# An antibody Fv against very short patch repair endonuclease

This site on the bacterial very short patch repair endonuclease poses a problem of mixed chemistry. Acidic side chains and exposed backbone groups lie beside histidine, lysine and small nonpolar patches, so a binder must cover the surface while giving new partners to the polar groups it removes from water. All structures and binding effects described here are computed, and none has been measured.

Target sequence: MVDKVSKETRRKIMQSIKSRSHLEDEVSKALWKKGIRFRKNTKNLVGKPDISIKKYKVVIFIDSCFWHACPYHYKLPKSNIEYWEQKFNRNKKRDQEVNEYYLKNGWHVKRIWEHELKDDFNGTINDLLLFIRNSKKDQ

Starting Fv: VH: QVQLVQSGAEVKKPGASVKVSCKASGYISLGTLIHWVRQAPGQGLEWMGRILIFEPDTKYAPRLQDRVTMTRDTSTSTVYMELSSLRSEDTAVYYCARSDLFTYEFYWGQGTTVTVSS VL: DVVMTQSPLSLPVTLGQPASISCKSSQSLDKSYPFNTLHWFQQRPGQSPRRLIYKISNRDSGVPDRFSGSGSGTDFTLKISRVEAEDVGVYYCMQKIGYLRTFGQGTRLEIK

Predicted complex (target, then binder):
């Protein structure tokens, strides 16, 4: 009984990690194809942005539901929308603190959710390209 | 269990607007989408658009984007579809449907009949 | 606009025999566009639709294994290996490209 629940939980975790890595690769391919050059997975920057362009002070976060109050990882009760909103707001506060750090230091910050990419990949990429272009103008 | 309960039938005159509600019960996530799909009498299904329930992110079918507005109230887990400048051709059953971008669940509401007549 | 063309539009089938429904799109499911896909729906007489197949070939929970989906690019097929009386209804494909969902016209399946 407990072993079956742990296996299912581990399977969901591994599926989420695999899905996220695939999304990051697709975003990187799309940006590279459009002539954007960047660094991936910049671990020495605050918040460990998924993409950075230091020349233009750009950081980009791809927010995973797995790490940012994804309902699968918190097992929300039925119709308990208030509980879910509390978890979402806590994660949002953490992200806001990271965003404020970069903004105070003159950086441009963009956050995109995995679900935005899954629902409208091309539209999300176009918004990201516009963000990067506007950030270049400020430099 | 997940349920979608829609508001009751409506009769409208040409030129008016209609607002149909869809209340979702049960589990809701960041990836939960509510779609609106209509079916004119004897006709096929037409996708009208969708809204994310936790973010006011809407996408509409291009043919309807000038007349359709979707909104939501997260405190009641309810989404709304408003169709303006109604014509007799808008007479249809209007369905809401729930999907989730991560679980791939898909459920339909019971439908709401909207009749547009003089 | 994406156009989804189903054939046949009317499909009379003898009980127990196989049935095949074709769905063709004016726009390809390009491999370079992740999360573009196609689903199949069934609408029995007087009922709301229900999804049978998601992501081209995956059966939804509770869908009999006599239903199968296949295809790629612009061409997709729903097959019923042995038609039963409960299979009467209208079948729709729906393509998802980006956020845009587009239904086919429907195929009415009837028992001869």

Numbering is sequential along each chain. The prefixes H: and L: mark the binder's heavy and light chains, and residues without a prefix belong to the target.

In the starting model, H:Arg50 and L:Arg101 form salt bridges with Asp119, while L:Lys96 and L:Tyr99 hydrogen-bond to its backbone. H:Leu52, H:Leu101 and H:Phe102 gather around His115, and L:Pro34 and L:Phe35 cover a patch that includes Leu23 and Phe121. Each mutant is made from the running best and compared with it.

## CDR-H3, CDR-L1 and the rim of the site

With isoleucine in place of H:Thr103 and asparagine in place of L:Ser32, predicted affinity is lower. Neither original residue holds a lasting contact with the target, and the mutant cannot be placed reliably, so the contacts do not explain the loss.

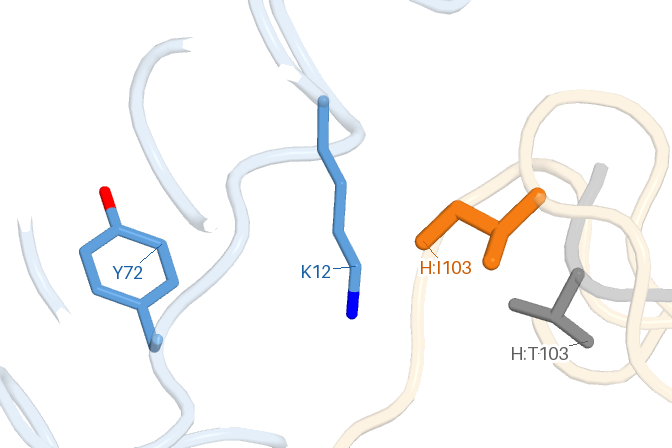
Isoleucine in place of H:Thr103 near Lys12 and Tyr72, with the old side chain gray, the new one orange and target residues blue. Only one of the repeated predictions is pictured each time, with dashes for its possible hydrogen bonds; only those that persist from model to model count as bonds in the text.

Glycine in place of H:Ser99, together with tyrosine in place of L:Lys31, is computed to be unfavorable. Again the original residues have no consistent target partner, and the mutant's position is uncertain. Glycine may loosen the base of CDR-H3, but its effect cannot be separated from the tyrosine's.

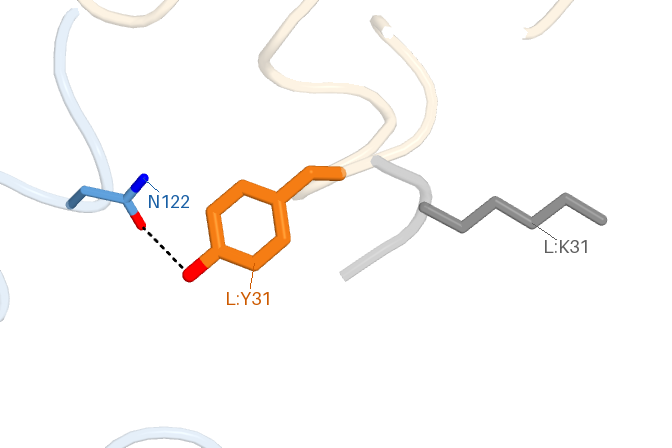
Tyrosine in place of L:Lys31, shown with Asn122.

For serine in place of H:Glu55, glutamine in place of H:Leu101 and tyrosine in place of L:Phe35, predicted affinity is lower. Beforehand, the glutamate only grazes Trp113 and His115, the leucine rests on His115 and Asp119, and the phenylalanine lies against Leu23, Leu117 and Lys118. No dependable model of the new contacts emerges, although added polarity at these packing positions is a plausible cost. The starting design remains the running best.

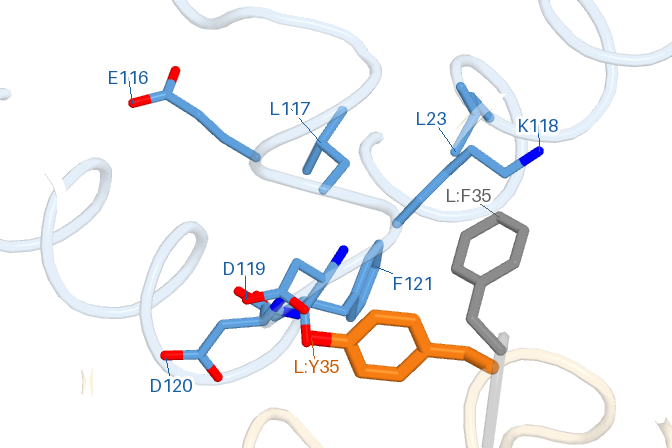
Tyrosine in place of L:Phe35, laid onto the earlier design's pose, with Leu23 and the stretch from Glu116 to Phe121.

## CDR-L3 and the segment from Asp119 to Asn122

Aspartate in place of L:Gly98 is computed to be favorable. Glycine only brushes Asp119 and Asp120. Aspartate sits against Asp120 and Asn122, and it hydrogen-bonds to the Asn122 side chain and the backbone of Phe121 and Asn122. A carboxylate is a good acceptor for backbone amides, and these bonds apparently outweigh the like charge of nearby Asp120. The mutation is carried forward.

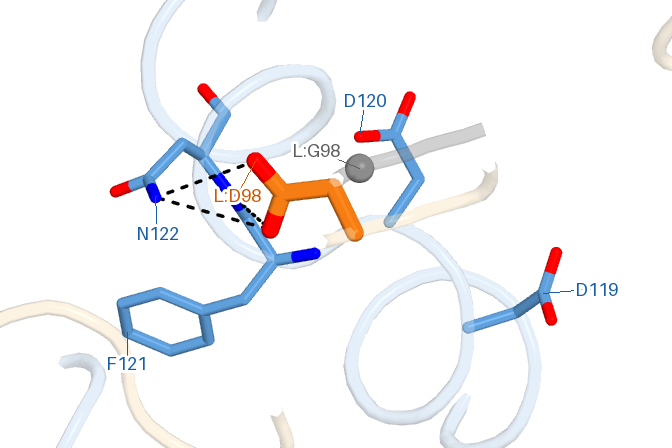
Aspartate in place of L:Gly98, beside Asp119, Asp120, Phe121 and Asn122.

With histidine in place of L:Asp98, predicted affinity is much lower. The aspartate's bonds to Phe121 and Asn122 have no clear replacement, since the mutant finds no convincing placement. Removing the repulsion from Asp120 seems too little to pay for giving them up.

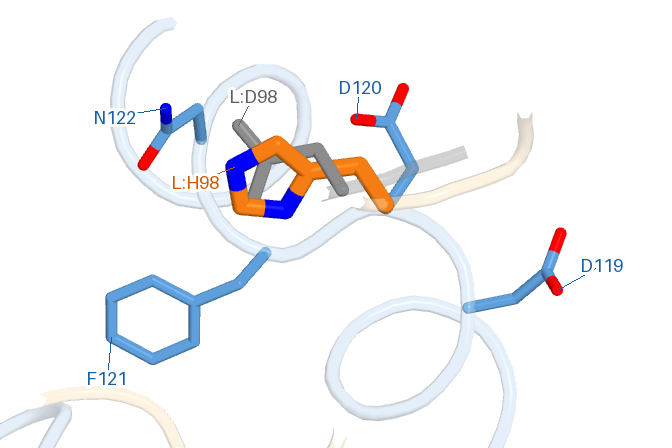
Histidine in place of L:Asp98, with the segment from Asp119 to Asn122.

## The heavy-chain loops around His115

Phenylalanine in place of H:Leu52, leucine in place of H:Phe54 and aspartate in place of H:Glu105 together give higher predicted affinity. At H:52 the larger ring keeps the His115 contact and also reaches Asp119. H:54 loses its contact with Ile81, and H:105 has no regular partner before or after.

The binder shifts, bringing H:Leu30 and H:Phe102 against His115 and letting H:Glu55 hydrogen-bond to it, while the bond from H:Thr74 to Glu85 is lost. Closer enclosure of His115 may explain the gain, though no single mutation can be credited. All three enter the running best.

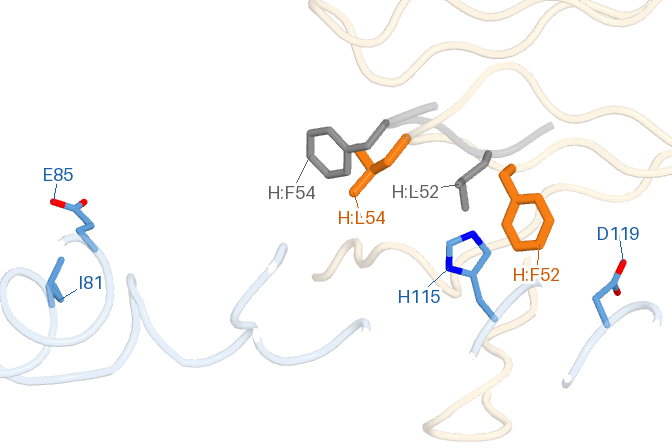
Leucine in place of H:Phe54 and phenylalanine in place of H:Leu52, with Ile81, Glu85, His115 and Asp119.

Proline in place of H:Leu30, tyrosine in place of H:Thr32 and asparagine in place of H:Asp57 leave predicted affinity about unchanged. Proline keeps the Cys65 contact and trades Trp113 and His115 for Phe66 and His73, while H:32 stays unengaged. Asparagine removes a negative charge near Glu116, but a shift of the binder brings H:Glu55 close to that residue and H:Phe102 onto Phe66. These exchanges may cancel, and the mutations are not kept.

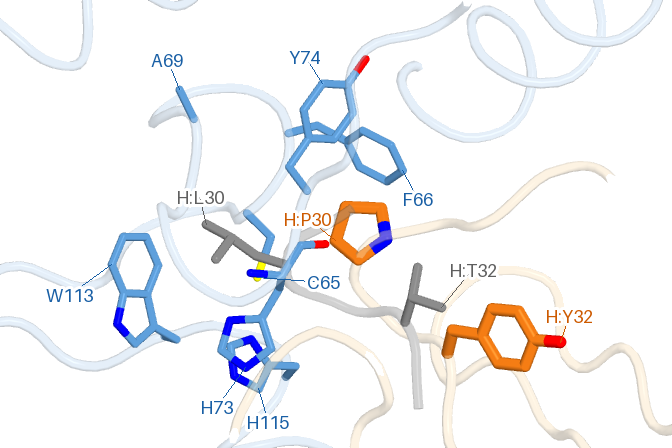
Proline in place of H:Leu30 and tyrosine in place of H:Thr32, with target residues including Cys65, Phe66, His73, Trp113 and His115.

## Hydrogen bonds from His115 to Asn122

Histidine in place of L:Asp98, now on the revised heavy chain, is computed to be unfavorable. The histidine touches Asn122 and hydrogen-bonds to it, but lacks the aspartate's bonds to the backbone of Phe121 and Asn122 and its packing against Asp120. A bond to the Asn122 side chain alone therefore appears insufficient.

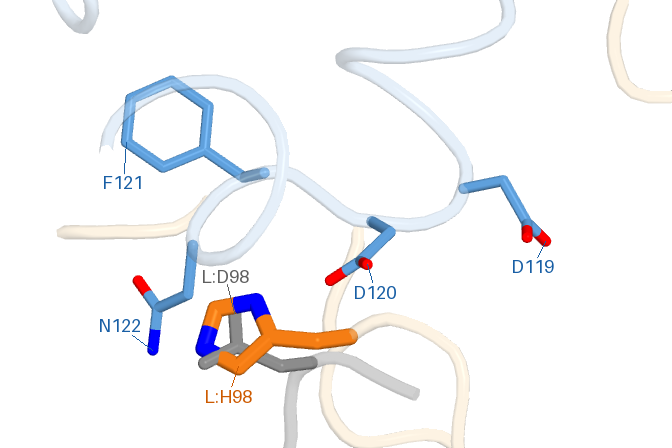
Histidine in place of L:Asp98, beside Asp119, Asp120, Phe121 and Asn122.

When glutamate stands in place of L:Asp98, predicted affinity is much lower. Glutamate keeps the backbone bonds and the like charge near Asp120, but loses the bond to the Asn122 side chain and moves its packing from Asp120 to Phe121. Elsewhere, L:Lys96 no longer rests on Asp119, and H:Asp57 moves away from Glu116. Since the charge is the same, the extra methylene probably spoils the fit.

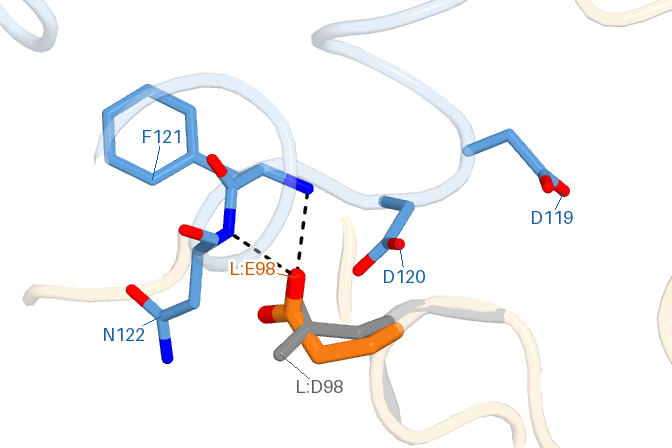
Glutamate in place of L:Asp98, with the segment from Asp119 to Asn122.

A mutant with proline in place of H:Glu55 and glutamine in place of L:Lys96 has lower predicted affinity. Proline gives up the glutamate's hydrogen bond and packing with His115. Glutamine makes only glancing contact with Lys118 and Asp119, whose backbone the lysine bonds. The binder also moves, parting H:Leu101 from Asp119 and H:Asp57 from Glu116. Either mutation could be responsible, and the running best stands.

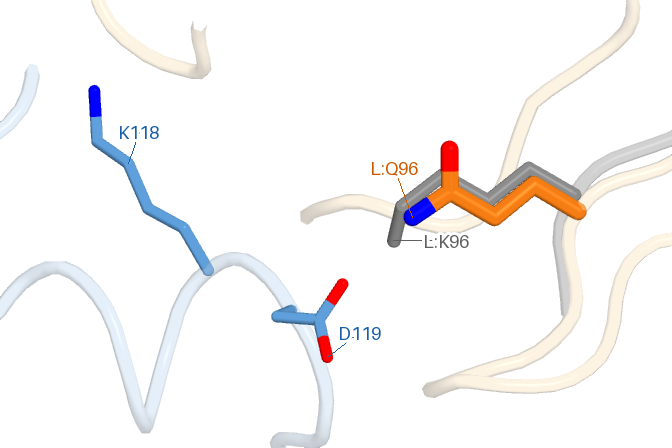
Glutamine in place of L:Lys96, with Lys118 and Asp119.

## Packing near Cys65 and Phe121

Proline in place of H:Leu30, paired with serine in place of L:Asn36, is computed to be favorable. Proline retains Cys65 but releases Trp113 and His115, and neither residue at L:36 engages the target directly. As the binder settles differently, L:Phe35 gains contact with His22 and Glu26, and L:Ser32 forms a backbone hydrogen bond to Asn122, which L:Tyr33 no longer touches.

The gain may come from this reseating of CDR-L1. Proline also appears in the earlier neutral combination, and neither mutation is tested alone. Both are carried forward.

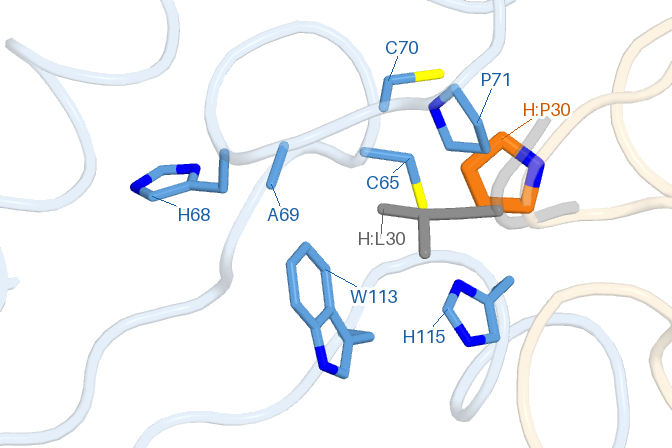
Proline in place of H:Leu30, with Cys65, His68 to Pro71, Trp113 and His115.

With glutamate in place of H:Phe102 and phenylalanine in place of L:Pro34, predicted affinity is lower. The H:102 ring lies against Ser16, Cys65, Glu114, His115 and Lys118, whereas glutamate offers only a salt bridge to Lys118. The new ring at L:34 meets Glu26 and Phe121 as proline does, but neighboring L:Phe35 loses His22 and Glu26. The salt bridge seems not to repay the packing lost across both chains.

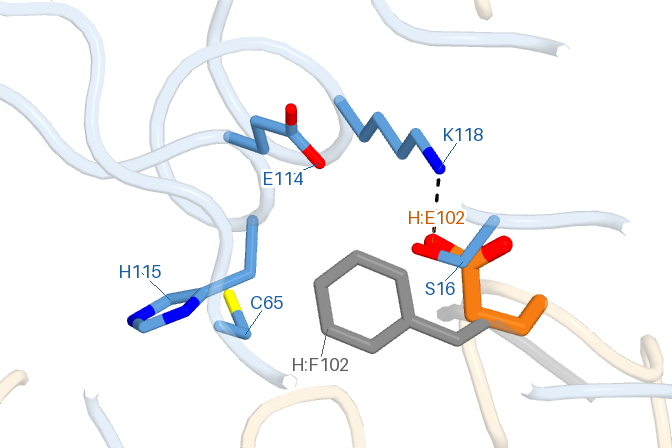
Glutamate in place of H:Phe102, with Ser16, Cys65, Glu114, His115 and Lys118.

## The surroundings of Asp119 and Asp120

Isoleucine in place of H:Leu33, with aspartate in place of both H:Lys59 and L:Tyr99, is computed to be strongly unfavorable. In the running best, the leucine skims Asp119 and the lysine forms a salt bridge with Asp120. The tyrosine lies on Asp120 and shares a backbone hydrogen bond with Asp119. The mutant cannot be positioned with confidence, but new carboxylates facing this acidic pair would be expected to repel it.

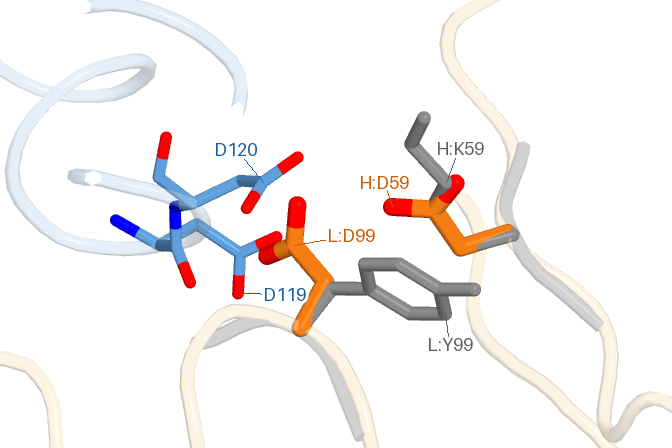
Aspartate in place of both L:Tyr99 and H:Lys59, laid onto the earlier design's pose, with Asp119 and Asp120.

For isoleucine in place of H:Pro30, threonine in place of L:Ser32 and tyrosine in place of L:Asp98, predicted affinity is much lower. The original residues supply the Cys65 contact and hydrogen bonds to Phe121 and Asn122, and the mutant's own contacts remain unresolved. Loss of the aspartate is a likely contributor, given the single mutations at L:98, though the other changes may add to it.

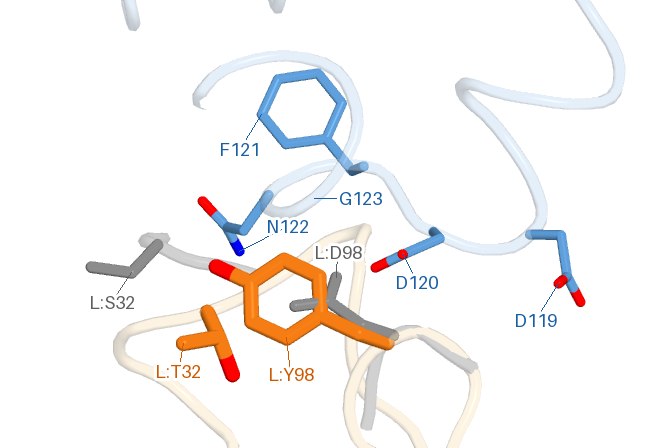
Tyrosine in place of L:Asp98 and threonine in place of L:Ser32, laid onto the earlier design's pose, with Asp119 to Gly123.

Serine in place of H:Phe52, combined with isoleucine in place of L:Tyr99, is computed to be unfavorable. Isoleucine preserves the backbone bond to Asp119 and the contact with Asp120, but serine loses the ring's hold on His115 and Asp119. The binder shifts, separating H:Glu55 from His115, H:Lys59 from Asp120 and H:Leu101 from Asp119. This pattern suggests that lost bulk at H:52 matters, although the mutations are not tested separately.

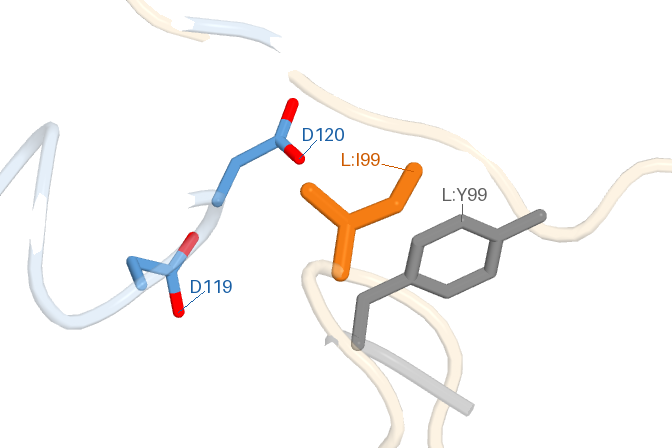
Isoleucine in place of L:Tyr99, with Asp119 and Asp120.

## The interface as a whole

The overall best design carries H:Pro30, H:Phe52, H:Leu54, H:Asp105, L:Ser36 and L:Asp98. Its predicted affinity is much higher than that of the starting design, and its interface is modelled with moderate confidence. In this model H:Asp105 also forms a salt bridge with Lys12, which H:Thr103 touches.

Final Fv: VH: QVQLVQSGAEVKKPGASVKVSCKASGYISPGTLIHWVRQAPGQGLEWMGRIFILEPDTKYAPRLQDRVTMTRDTSTSTVYMELSSLRSEDTAVYYCARSDLFTYDFYWGQGTTVTVSS VL: DVVMTQSPLSLPVTLGQPASISCKSSQSLDKSYPFSTLHWFQQRPGQSPRRLIYKISNRDSGVPDRFSGSGSGTDFTLKISRVEAEDVGVYYCMQKIDYLRTFGQGTRLEIK

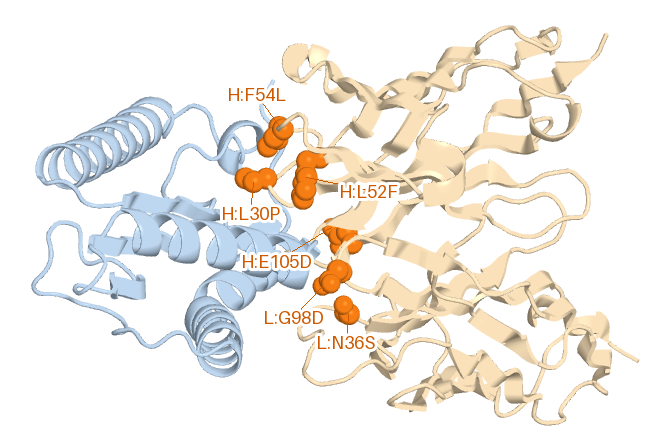
The final complex, with the target pale blue, the binder pale orange and side chains that differ from the start as orange spheres.

The predictions favor a binder centered on the stretch from His115 to Asn122. The clearest preference is for aspartate at L:98, whose short carboxylate reaches both the target backbone and the Asn122 side chain. The remaining preferences rest on combined mutations or modelled contacts. They point to aromatic or aliphatic bulk at H:52, H:101 and H:102 around His115, a hydrogen-bonding partner at H:55, and nonpolar side chains at L:34 and L:35 beside Phe121. Around Asp119 and Asp120, the favored design keeps positive charges at H:50, H:59, L:96 and L:101, with an uncharged packing residue at L:99.

The predictions disfavor longer or bulkier residues at L:98, acidic residues at H:59 and L:99, and combinations that trade the packing around His115 for small or polar side chains.